Design review: a nanobody against branched-chain amino acid aminotransferase

The target is branched-chain amino acid aminotransferase from Campylobacterota.

Target sequence: MHPASPLLLETIKIEEGEVFNLPYHQARLDHSRSTLFNAEDPLSLSKIIEAPQKGLYRCRILYDTQLHSIEYIPYVPKKITTLRIIPSNIEYAHKYADREAFDTLLRMNSNVDEIIIEKEGLLTDTTISNIAFYDGGKWVTPVKPLLQGTMRSKLIDEGFLATADITKEALHKYTHVALINAMIGFKILNHYDIRT

Starting nanobody, numbered sequentially along the chain: EVQLQASGGGFVQPGGSLRLSCAASGSKISFFSVGWFRQAPGKEREFVSAIRSSGGGKSYYADSVKGRFTISRDNSKNTVYLQMNSLRAEDTATYYCAPDPWDREDGGYPYWGQGTQVTVSS

The two are predicted to dock like this:
């Protein structure tokens, strides 16, 4: 359950002045504003972003019916090796700025780098990314993620990802795992340990 | 490559003052929020103060430094300052500055340099 006036985030990759996947971020912002706030007036990301021309940044946009802030944060990726599957009923269909539910689950599982959230027996997302698994022929992502990630949407549109229900019991059918978000793109984990 | 460099530490008697500087290179200090953290030997790094990049530059302070420390931003010098007054022995630590002082929501990690040593002793 979120506050009556929740704040939302867009997290956009900027590298050497290039703003990545802007149409997908615009579409998600438009959908969330329409769905949560009935806001149909335009809030154009291309008009508010002033991309730094050098370096790698996380462009953090905080909004509701209006723009609240834009930041260009130098980005250093975090290494993830150990993950644990955790059942939870978390709702995160919009990219809320309030992440306390994820933070609580991570604190309760401090002996791993990340968690994979399981809802009604199906794997969904980590706290920061969509996921995909390789079956020997194709990459498969959960058909019902927690969040419709912008990179996930792009990779599905391009035909790179197939969708399916994935259970922890079926993981033995897969040989590789990848994490997917706007900052890391499609990141195959070279060394990983998924615990139940 | 963006870097934040902390400087201005030194030795000071209890009750004294120091001003720390956090200078940005490779980016504009106005682009992001900045936080100060400190770490004493054998202790975990702790939050000291932060200043927002927007919203009039709202400032935040740990309870232990409230009323004694003041954070400020000078965009023309590309620097954030931490003015430390009424220093106490428990303020002895290495002080670090970093972008985005709050927890990451995208799996990133703030990177900061070596820090600057503040020693408060008679």
């Amino acid at each position: 359950m979120h506050p009556a006036s929740p704040l939302l985030l867009e997290t956009i990759k900027i590298e050497e002045g290039e703003v990545f996947n802007l149409p997908y971020h615009q579409a998600r912002l438009d959908h969330s504003r329409s769905t949560l706030f009935n806001a149909e007036d335009p809030l154009s990301l291309s008009k508010i972003i002033e991309a730094p021309q050098k370096g790698l940044y996380r462009c953090r946009i905080l909004y509701d019916t209006q723009l609240h802030s834009i930041e260009y944060i130098p980005y250093v990726p975090k290494k993830i090796t150990t993950l644990r599957i955790i059942p939870s009923n978390i709702e995160y269909a919009h990219k809320y700025a309030d992440r306390e539910a994820f933070d609580t689950l991570l604190r309760m599982n401090s002996n791993v780098d990340e968690i994979i959230i399981e809802k009604e027996g199906l794997l969904t997302d980590t706290t920061i990314s969509n996921i995909a698994f390789y079956d020997g022929g194709k990459w498969v992502t959960p058909v019902k993620p927690l969040l419709q990630g912008t990179m996930r949407s792009k990779l599905i549109d391009e035909g790179f990802l197939a969708t399916a229900d994935i259970t922890k019991e079926a993981l033995h059918k897969y040989t590789h795992v990848a994490l997917i978000n706007a900052m890391i793109g499609f990141k195959i984990l070279n060394h990983y340990d998924i615990r139940t | 490559e963006v870097q934040l460099q902390a400087s201005g530490g030194g030795f000071v008697q209890p009750g004294g003052s120091l001003r720390l500087s956090c200078a940005a290179s490779g980016s504009k200090i106005s682009f992001f929020s900045v936080g100060w953290f400190r770490q004493a030997p054998g202790k975990e790094r702790e939050f000291v103060s932060a200043i927002r990049s927007s919203g009039g530059g709202k400032s935040y302070y740990a309870d232990s430094v409230k009323g004694r420390f003041t954070i400020s931003r000078d965009n023309s010098k590309n620097t954030v300052y931490l003015q430390m007054n009424s220093l106490r022995a428990e303020d002895t630590a290495t002080y670090y500055c970093a972008p985005d002082p709050w927890d990451r929501e995208d799996g990133g990690y703030p990177y900061w340099g070596q820090g600057t040593q503040v020693t408060v002793s008679s």

All structures and binding effects described here are computed, and none has been measured in a laboratory.

If phenylalanine 32 to tyrosine and glycine 108 to leucine go ahead, the starting design is predicted to remain by far the better binder. Its Phe32, in CDR1, rests against target Ile73 and Pro74, while Gly108, in CDR3, only grazes target Val76. The candidate cannot be placed reliably on the target, so contacts cannot show which larger side chain is responsible. The starting design stays as the baseline.

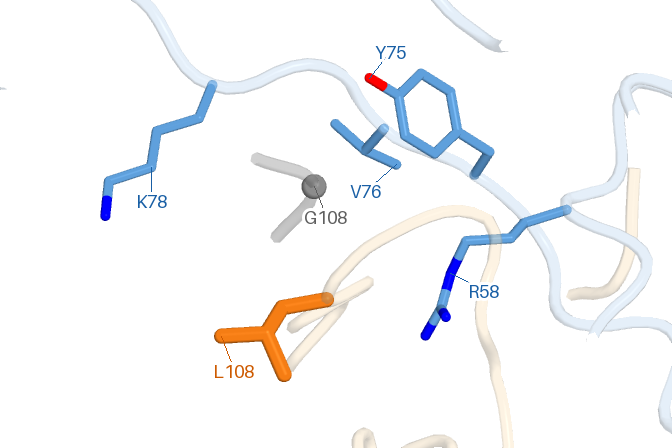
Glycine 108 to leucine is laid onto the earlier pose, with the old side chain gray, the new one orange, and target Arg58, Tyr75, Val76 and Lys78 blue. Each close-up shows one of several predicted models, with close polar atoms joined by dashes; the text goes by what most predictions agree on, which may be fewer bonds.

If the binder takes on phenylalanine 31 to tryptophan and aspartate 106 to glutamate, its engagement with the target is expected to improve. In CDR1, Trp31 keeps the backbone hydrogen bond to target Tyr72 and the packing against Pro52 and Tyr72. Its larger ring also reaches target Tyr57, which binder Ser27 stops packing against. In CDR3, Glu106 trades a salt bridge with target Arg58 for one with Lys95, settles against Thr11, Asn181 and Met183, and makes backbone-mediated hydrogen bonds with Tyr75, Asn181 and Ala182. Extra reach may help at either position, and both swaps enter the baseline.

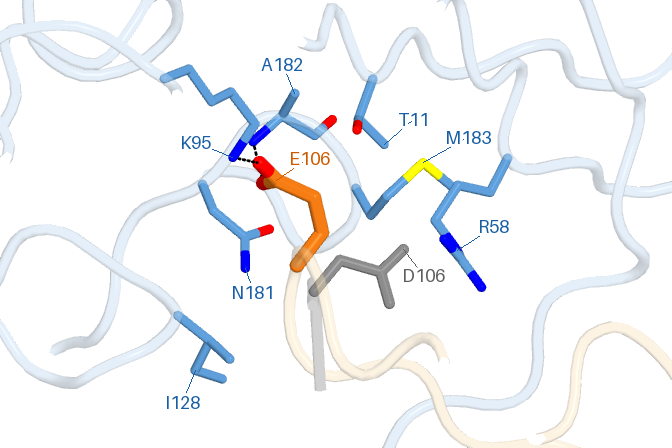
Aspartate 106 to glutamate is shown with target Thr11, Arg58, Lys95, Asn181, Ala182 and Met183.

Proline 101 to alanine with glutamate 105 to aspartate improves predicted binding. Both lie in CDR3. Ala101 meets target Ile73, where proline had no lasting contact. Asp105 retains the contacts with target Leu9, Thr11 and Arg58, but exchanges a salt bridge to Arg60 for bridges to Lys95 and Arg99. The shorter acid may fit this basic cluster better, though its effect cannot be separated from the alanine's. Both are carried forward.

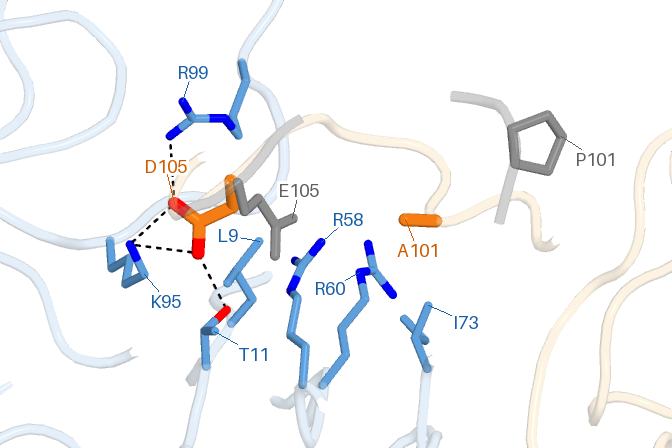
Glutamate 105 to aspartate and proline 101 to alanine appear with target Arg58, Arg60, Ile73, Lys95 and Arg99.

The computed outcome of alanine 101 to valine and aspartate 105 to phenylalanine is a loss of engagement. Val101 still lies against target Ile73. Phe105, however, gives up the aspartate's salt bridges and its hydrogen bond to target Thr11, merely brushing Lys78, and binder Glu106 loses its hold on target Asn181 and Ala182. Removing the acid is the likelier cause. Neither swap is kept.

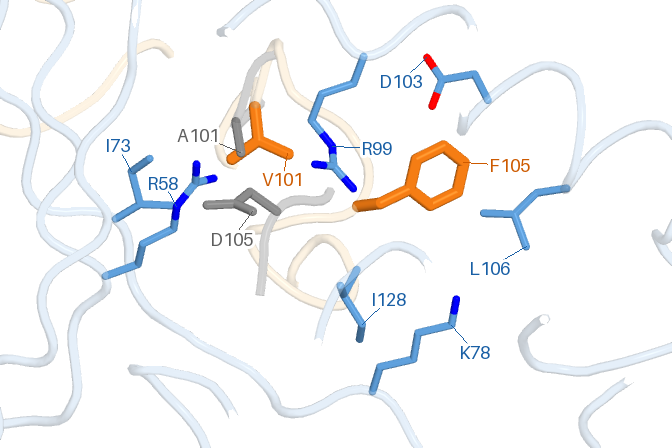
Aspartate 105 to phenylalanine and alanine 101 to valine are shown with target Arg58, Ile73, Lys78 and Arg99.

Engineered into the baseline, serine 27 to threonine and aspartate 100 to tyrosine tighten modelled binding. In CDR1, Thr27 hydrogen-bonds to target Tyr57 just as serine does, and in CDR3 position 100 has no persistent target contact before or after. The contacts do not explain the gain. Both swaps join the baseline.

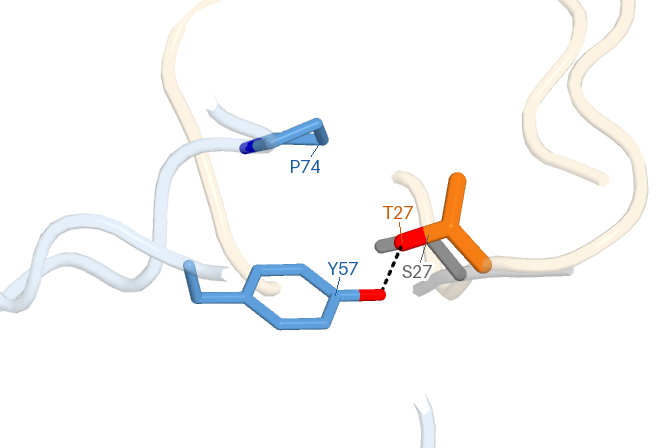
Serine 27 to threonine is shown beside target Tyr57 and Pro74.

Given tryptophan 31 to glutamine and tryptophan 102 to glutamate, binding is expected to diminish. Gln31 holds on to target Tyr72 but no longer covers Pro52 or Tyr57, ring-shaped neighbours that suit a broad aromatic partner. In CDR3, Trp102 lies against target Arg60, which Glu102 hardly reaches, and binder Asp105 also loses its bridge to target Arg58. Either missing ring could matter, and the baseline keeps both.

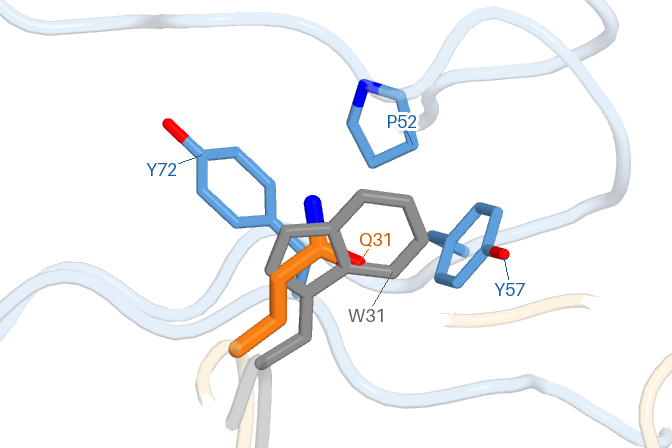
Tryptophan 31 to glutamine appears with target Pro52, Tyr57 and Tyr72.

If tyrosine 109 to arginine goes ahead, the baseline is predicted to be outperformed. Old and new residues at this CDR3 position both pair backbones with target Val76 and lean on Val76 and Lys78. The gain belongs to this swap alone, but the unchanged contacts offer no reason for it. Arg109 is adopted.

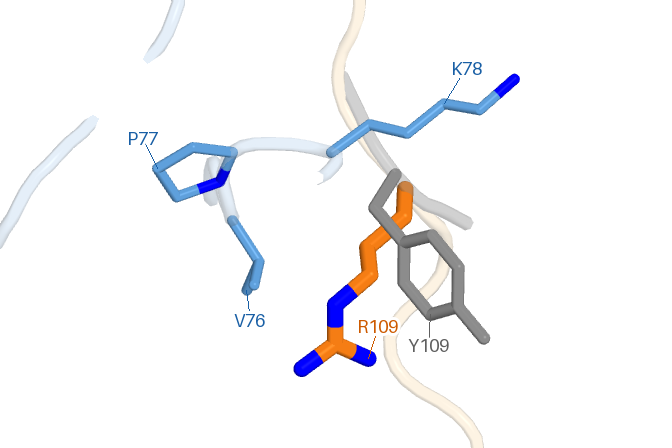
Tyrosine 109 to arginine is shown with target Val76, Pro77 and Lys78.

If the binder takes on arginine 104 to asparagine and tyrosine 111 to tryptophan, both in CDR3, its predicted engagement is roughly preserved. Arg104 only skims target Arg99 and Ile128, whereas Asn104 hydrogen-bonds to Arg99. Trp111 sits on target Val76 as tyrosine does. Binder Asp103 loses its backbone hydrogen bond to target Arg58, which may offset what is gained. The baseline is unchanged.

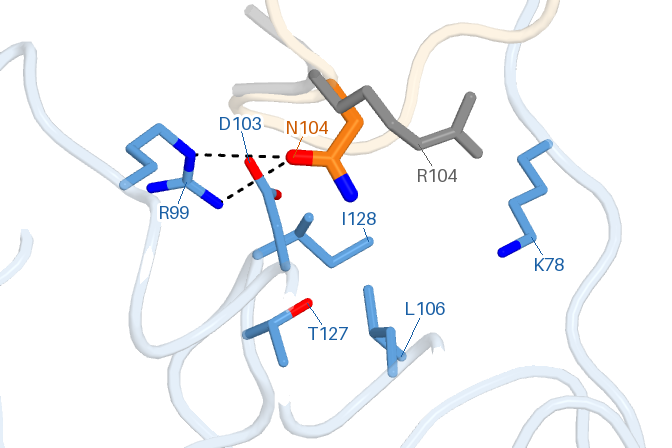
Arginine 104 to asparagine appears with target Lys78, Arg99, Thr127 and Ile128.

Aspartate 103 to tryptophan with aspartate 105 to phenylalanine severely impairs predicted binding. Between them, these CDR3 acids form salt bridges with target Arg58, Arg60, Lys95 and Arg99. Trp103 finds packing against target Leu9, Arg60, Leu62 and Ala97, but Phe105 makes only glancing contact with Arg58. Aromatic bulk appears to be a poor substitute for charge pairing here, and the candidate is dropped.

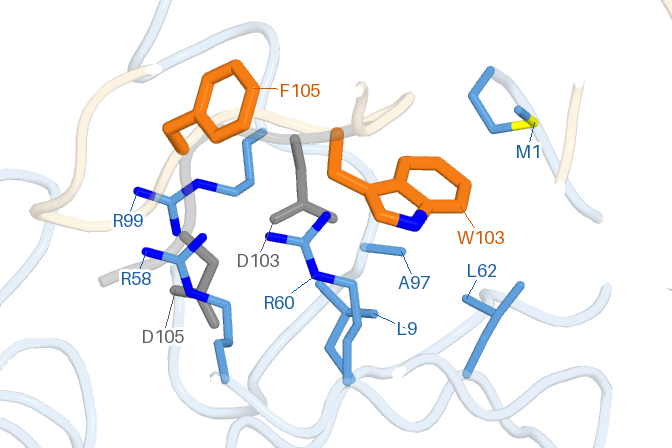
Aspartate 103 to tryptophan and aspartate 105 to phenylalanine are shown with target Leu9, Arg58, Arg60, Leu62 and Ala97.

The modelled outcome of aspartate 103 to asparagine alone is weaker engagement. Asparagine has nearly the same shape without the charge. It hydrogen-bonds to target Arg60 and the Ala97 backbone, but the salt bridges to Arg58 and Arg60 disappear. Binder Trp102 also leaves target Arg60, and binder Asp105 loses its bridge to target Arg99. This suggests that the negative charge itself matters, and Asp103 stays.

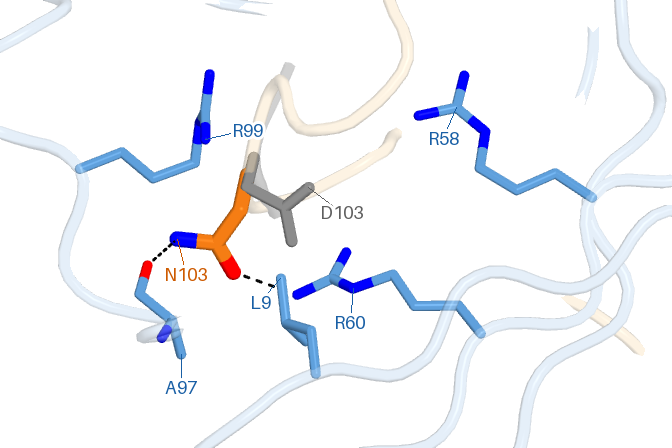
Aspartate 103 to asparagine appears with target Leu9, Arg58, Arg60, Ala97 and Arg99.

Built into the baseline, serine 53 to glycine and tryptophan 102 to glutamate leave computed binding about the same. In CDR2, Ser53 hydrogen-bonds to target Glu71 and lies against it, while Gly53 bonds to it through the backbone. Glu102 now forms a salt bridge with target Arg60 in place of the ring's packing. Its tolerance here hints that Gln31 drives the earlier loss, although Glu102 lacks this bridge in that candidate. Neither swap is retained.

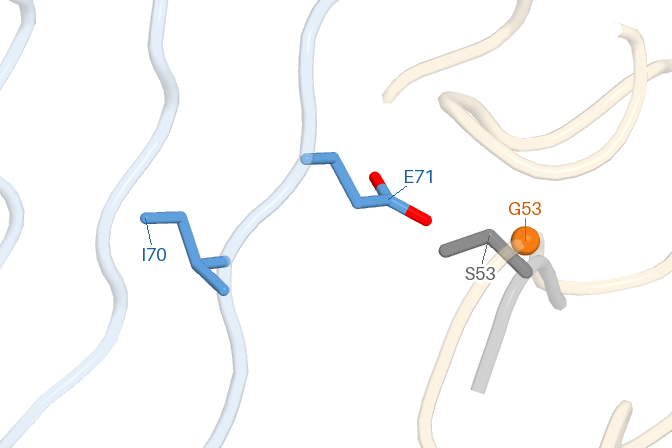
Serine 53 to glycine is shown beside target Ile70 and Glu71.

Given aspartate 103 to glutamate, binding is expected to be essentially unaltered. The longer acid keeps the salt bridges to target Arg58 and Arg60 and adds packing against Leu9 and Arg60, while binder Asp105 sheds its packing against target Leu9 and Arg99. Set beside the asparagine result, this implies that charge matters more than length at 103. The baseline keeps aspartate.

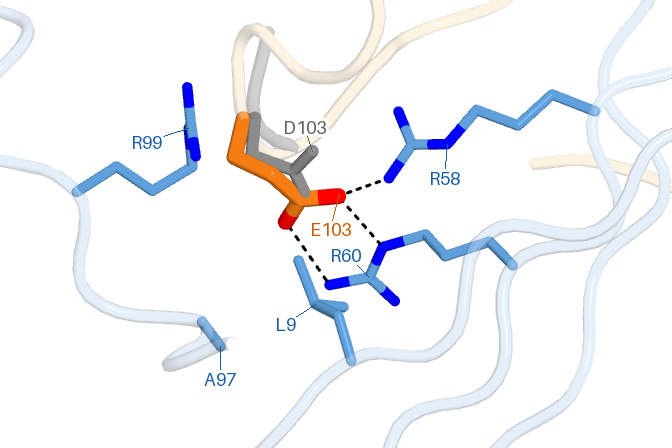
Aspartate 103 to glutamate is shown with target Leu9, Arg58, Arg60, Ala97 and Arg99.

If aspartate 103 to proline and arginine 109 to asparagine go ahead, the baseline is predicted to be much the better binder. Pro103 touches target Ala97 and bonds to Arg60 through its backbone, but cannot form salt bridges, and binder Asp105 loses its bridge to target Lys95. Asn109 keeps the backbone pairing with target Val76, stops packing against it, and hydrogen-bonds to the Pro77 backbone. Lost charge and a constrained loop are plausible causes, though Asn109 may contribute. Both swaps are set aside.

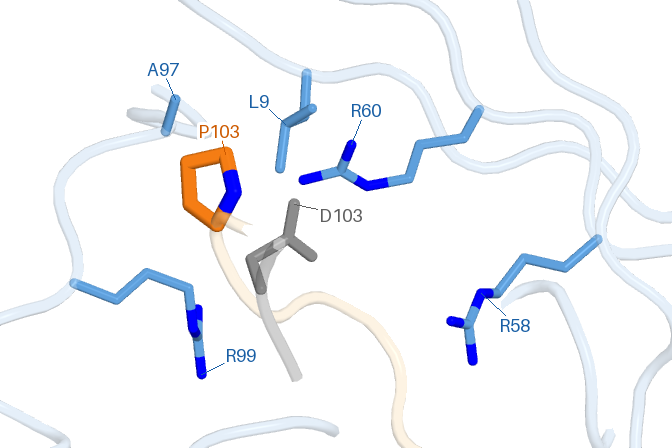
Aspartate 103 to proline appears with target Leu9, Arg58, Arg60, Ala97 and Arg99.

If the binder takes on glycine 26 to threonine and tyrosine 111 to glutamine, its modelled engagement holds about level. Position 26, in CDR1, stays at the fringe of target Tyr57. Gln111 still meets target Val76, and also rests on Pro74 and hydrogen-bonds to its backbone. An aromatic ring therefore seems dispensable at 111. The baseline stands.

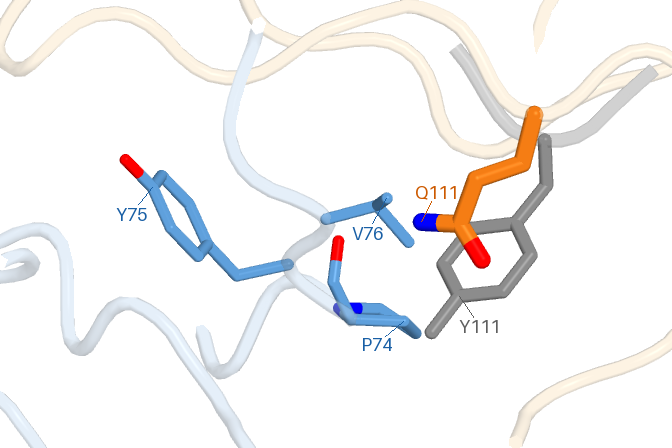
Tyrosine 111 to glutamine is shown with target Pro74, Tyr75 and Val76.

Phenylalanine 32 to tyrosine with serine 53 to tryptophan impairs predicted binding. Tyr32 stays against target Ile73 and Pro74 but loses Tyr72. Trp53 lies across target Ser69 and Glu71 without the hydrogen bond to Glu71 that serine and glycine both supply. Either change could account for the decline, and neither is kept.

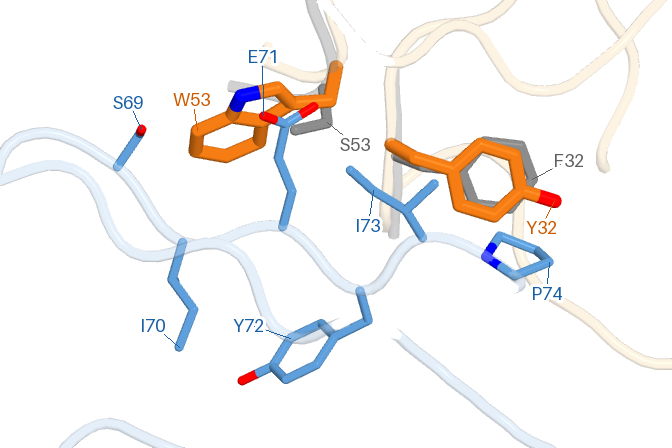
Phenylalanine 32 to tyrosine and serine 53 to tryptophan appear along target Ser69 through Pro74.

The best design overall carries Thr27, Trp31, Tyr100, Ala101, Asp105, Glu106 and Arg109. It is predicted to bind far better than the starting nanobody, with a confidently modelled interface.

Final sequence: EVQLQASGGGFVQPGGSLRLSCAASGTKISWFSVGWFRQAPGKEREFVSAIRSSGGGKSYYADSVKGRFTISRDNSKNTVYLQMNSLRAEDTATYYCAPYAWDRDEGGRPYWGQGTQVTVSS

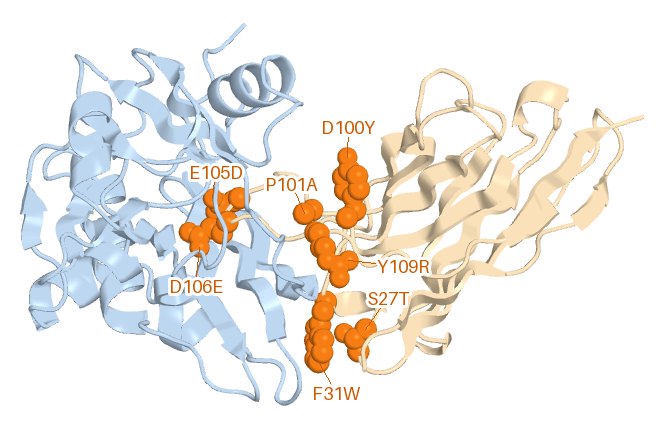
The whole final complex shows the target in pale blue and the binder in pale orange, with side chains that differ from the start as orange spheres.

The predictions favor an acidic CDR3 facing target Arg58, Arg60, Lys95 and Arg99. The clearest evidence is at binder position 103, where aspartate and glutamate both serve and neutral asparagine falls short. Binder Asp105 bridges the same cluster, and Glu106 reaches target Lys95 and the stretch from Asn181 to Met183, though each arrives with a partner swap.

Along the target strand from Glu71 to Pro74 and its neighbours Pro52 and Tyr57, the favored binder offers aromatic Trp31 and Phe32, with small hydrogen-bonding residues at 27, 33 and 53. Binder Gly107 and Arg109 pair backbones with target Lys78 and Val76, and arginine is preferred to tyrosine at 109. Binder positions 26, 102, 104 and 111 appear more forgiving, judging from paired swaps.

The predictions argue against removing the acids at binder positions 103 and 105, especially for aromatic rings or, at 103, proline. They also advise caution with glutamine at 31, tyrosine at 32, tryptophan at 53 and leucine at 108, each seen only in losing pairs.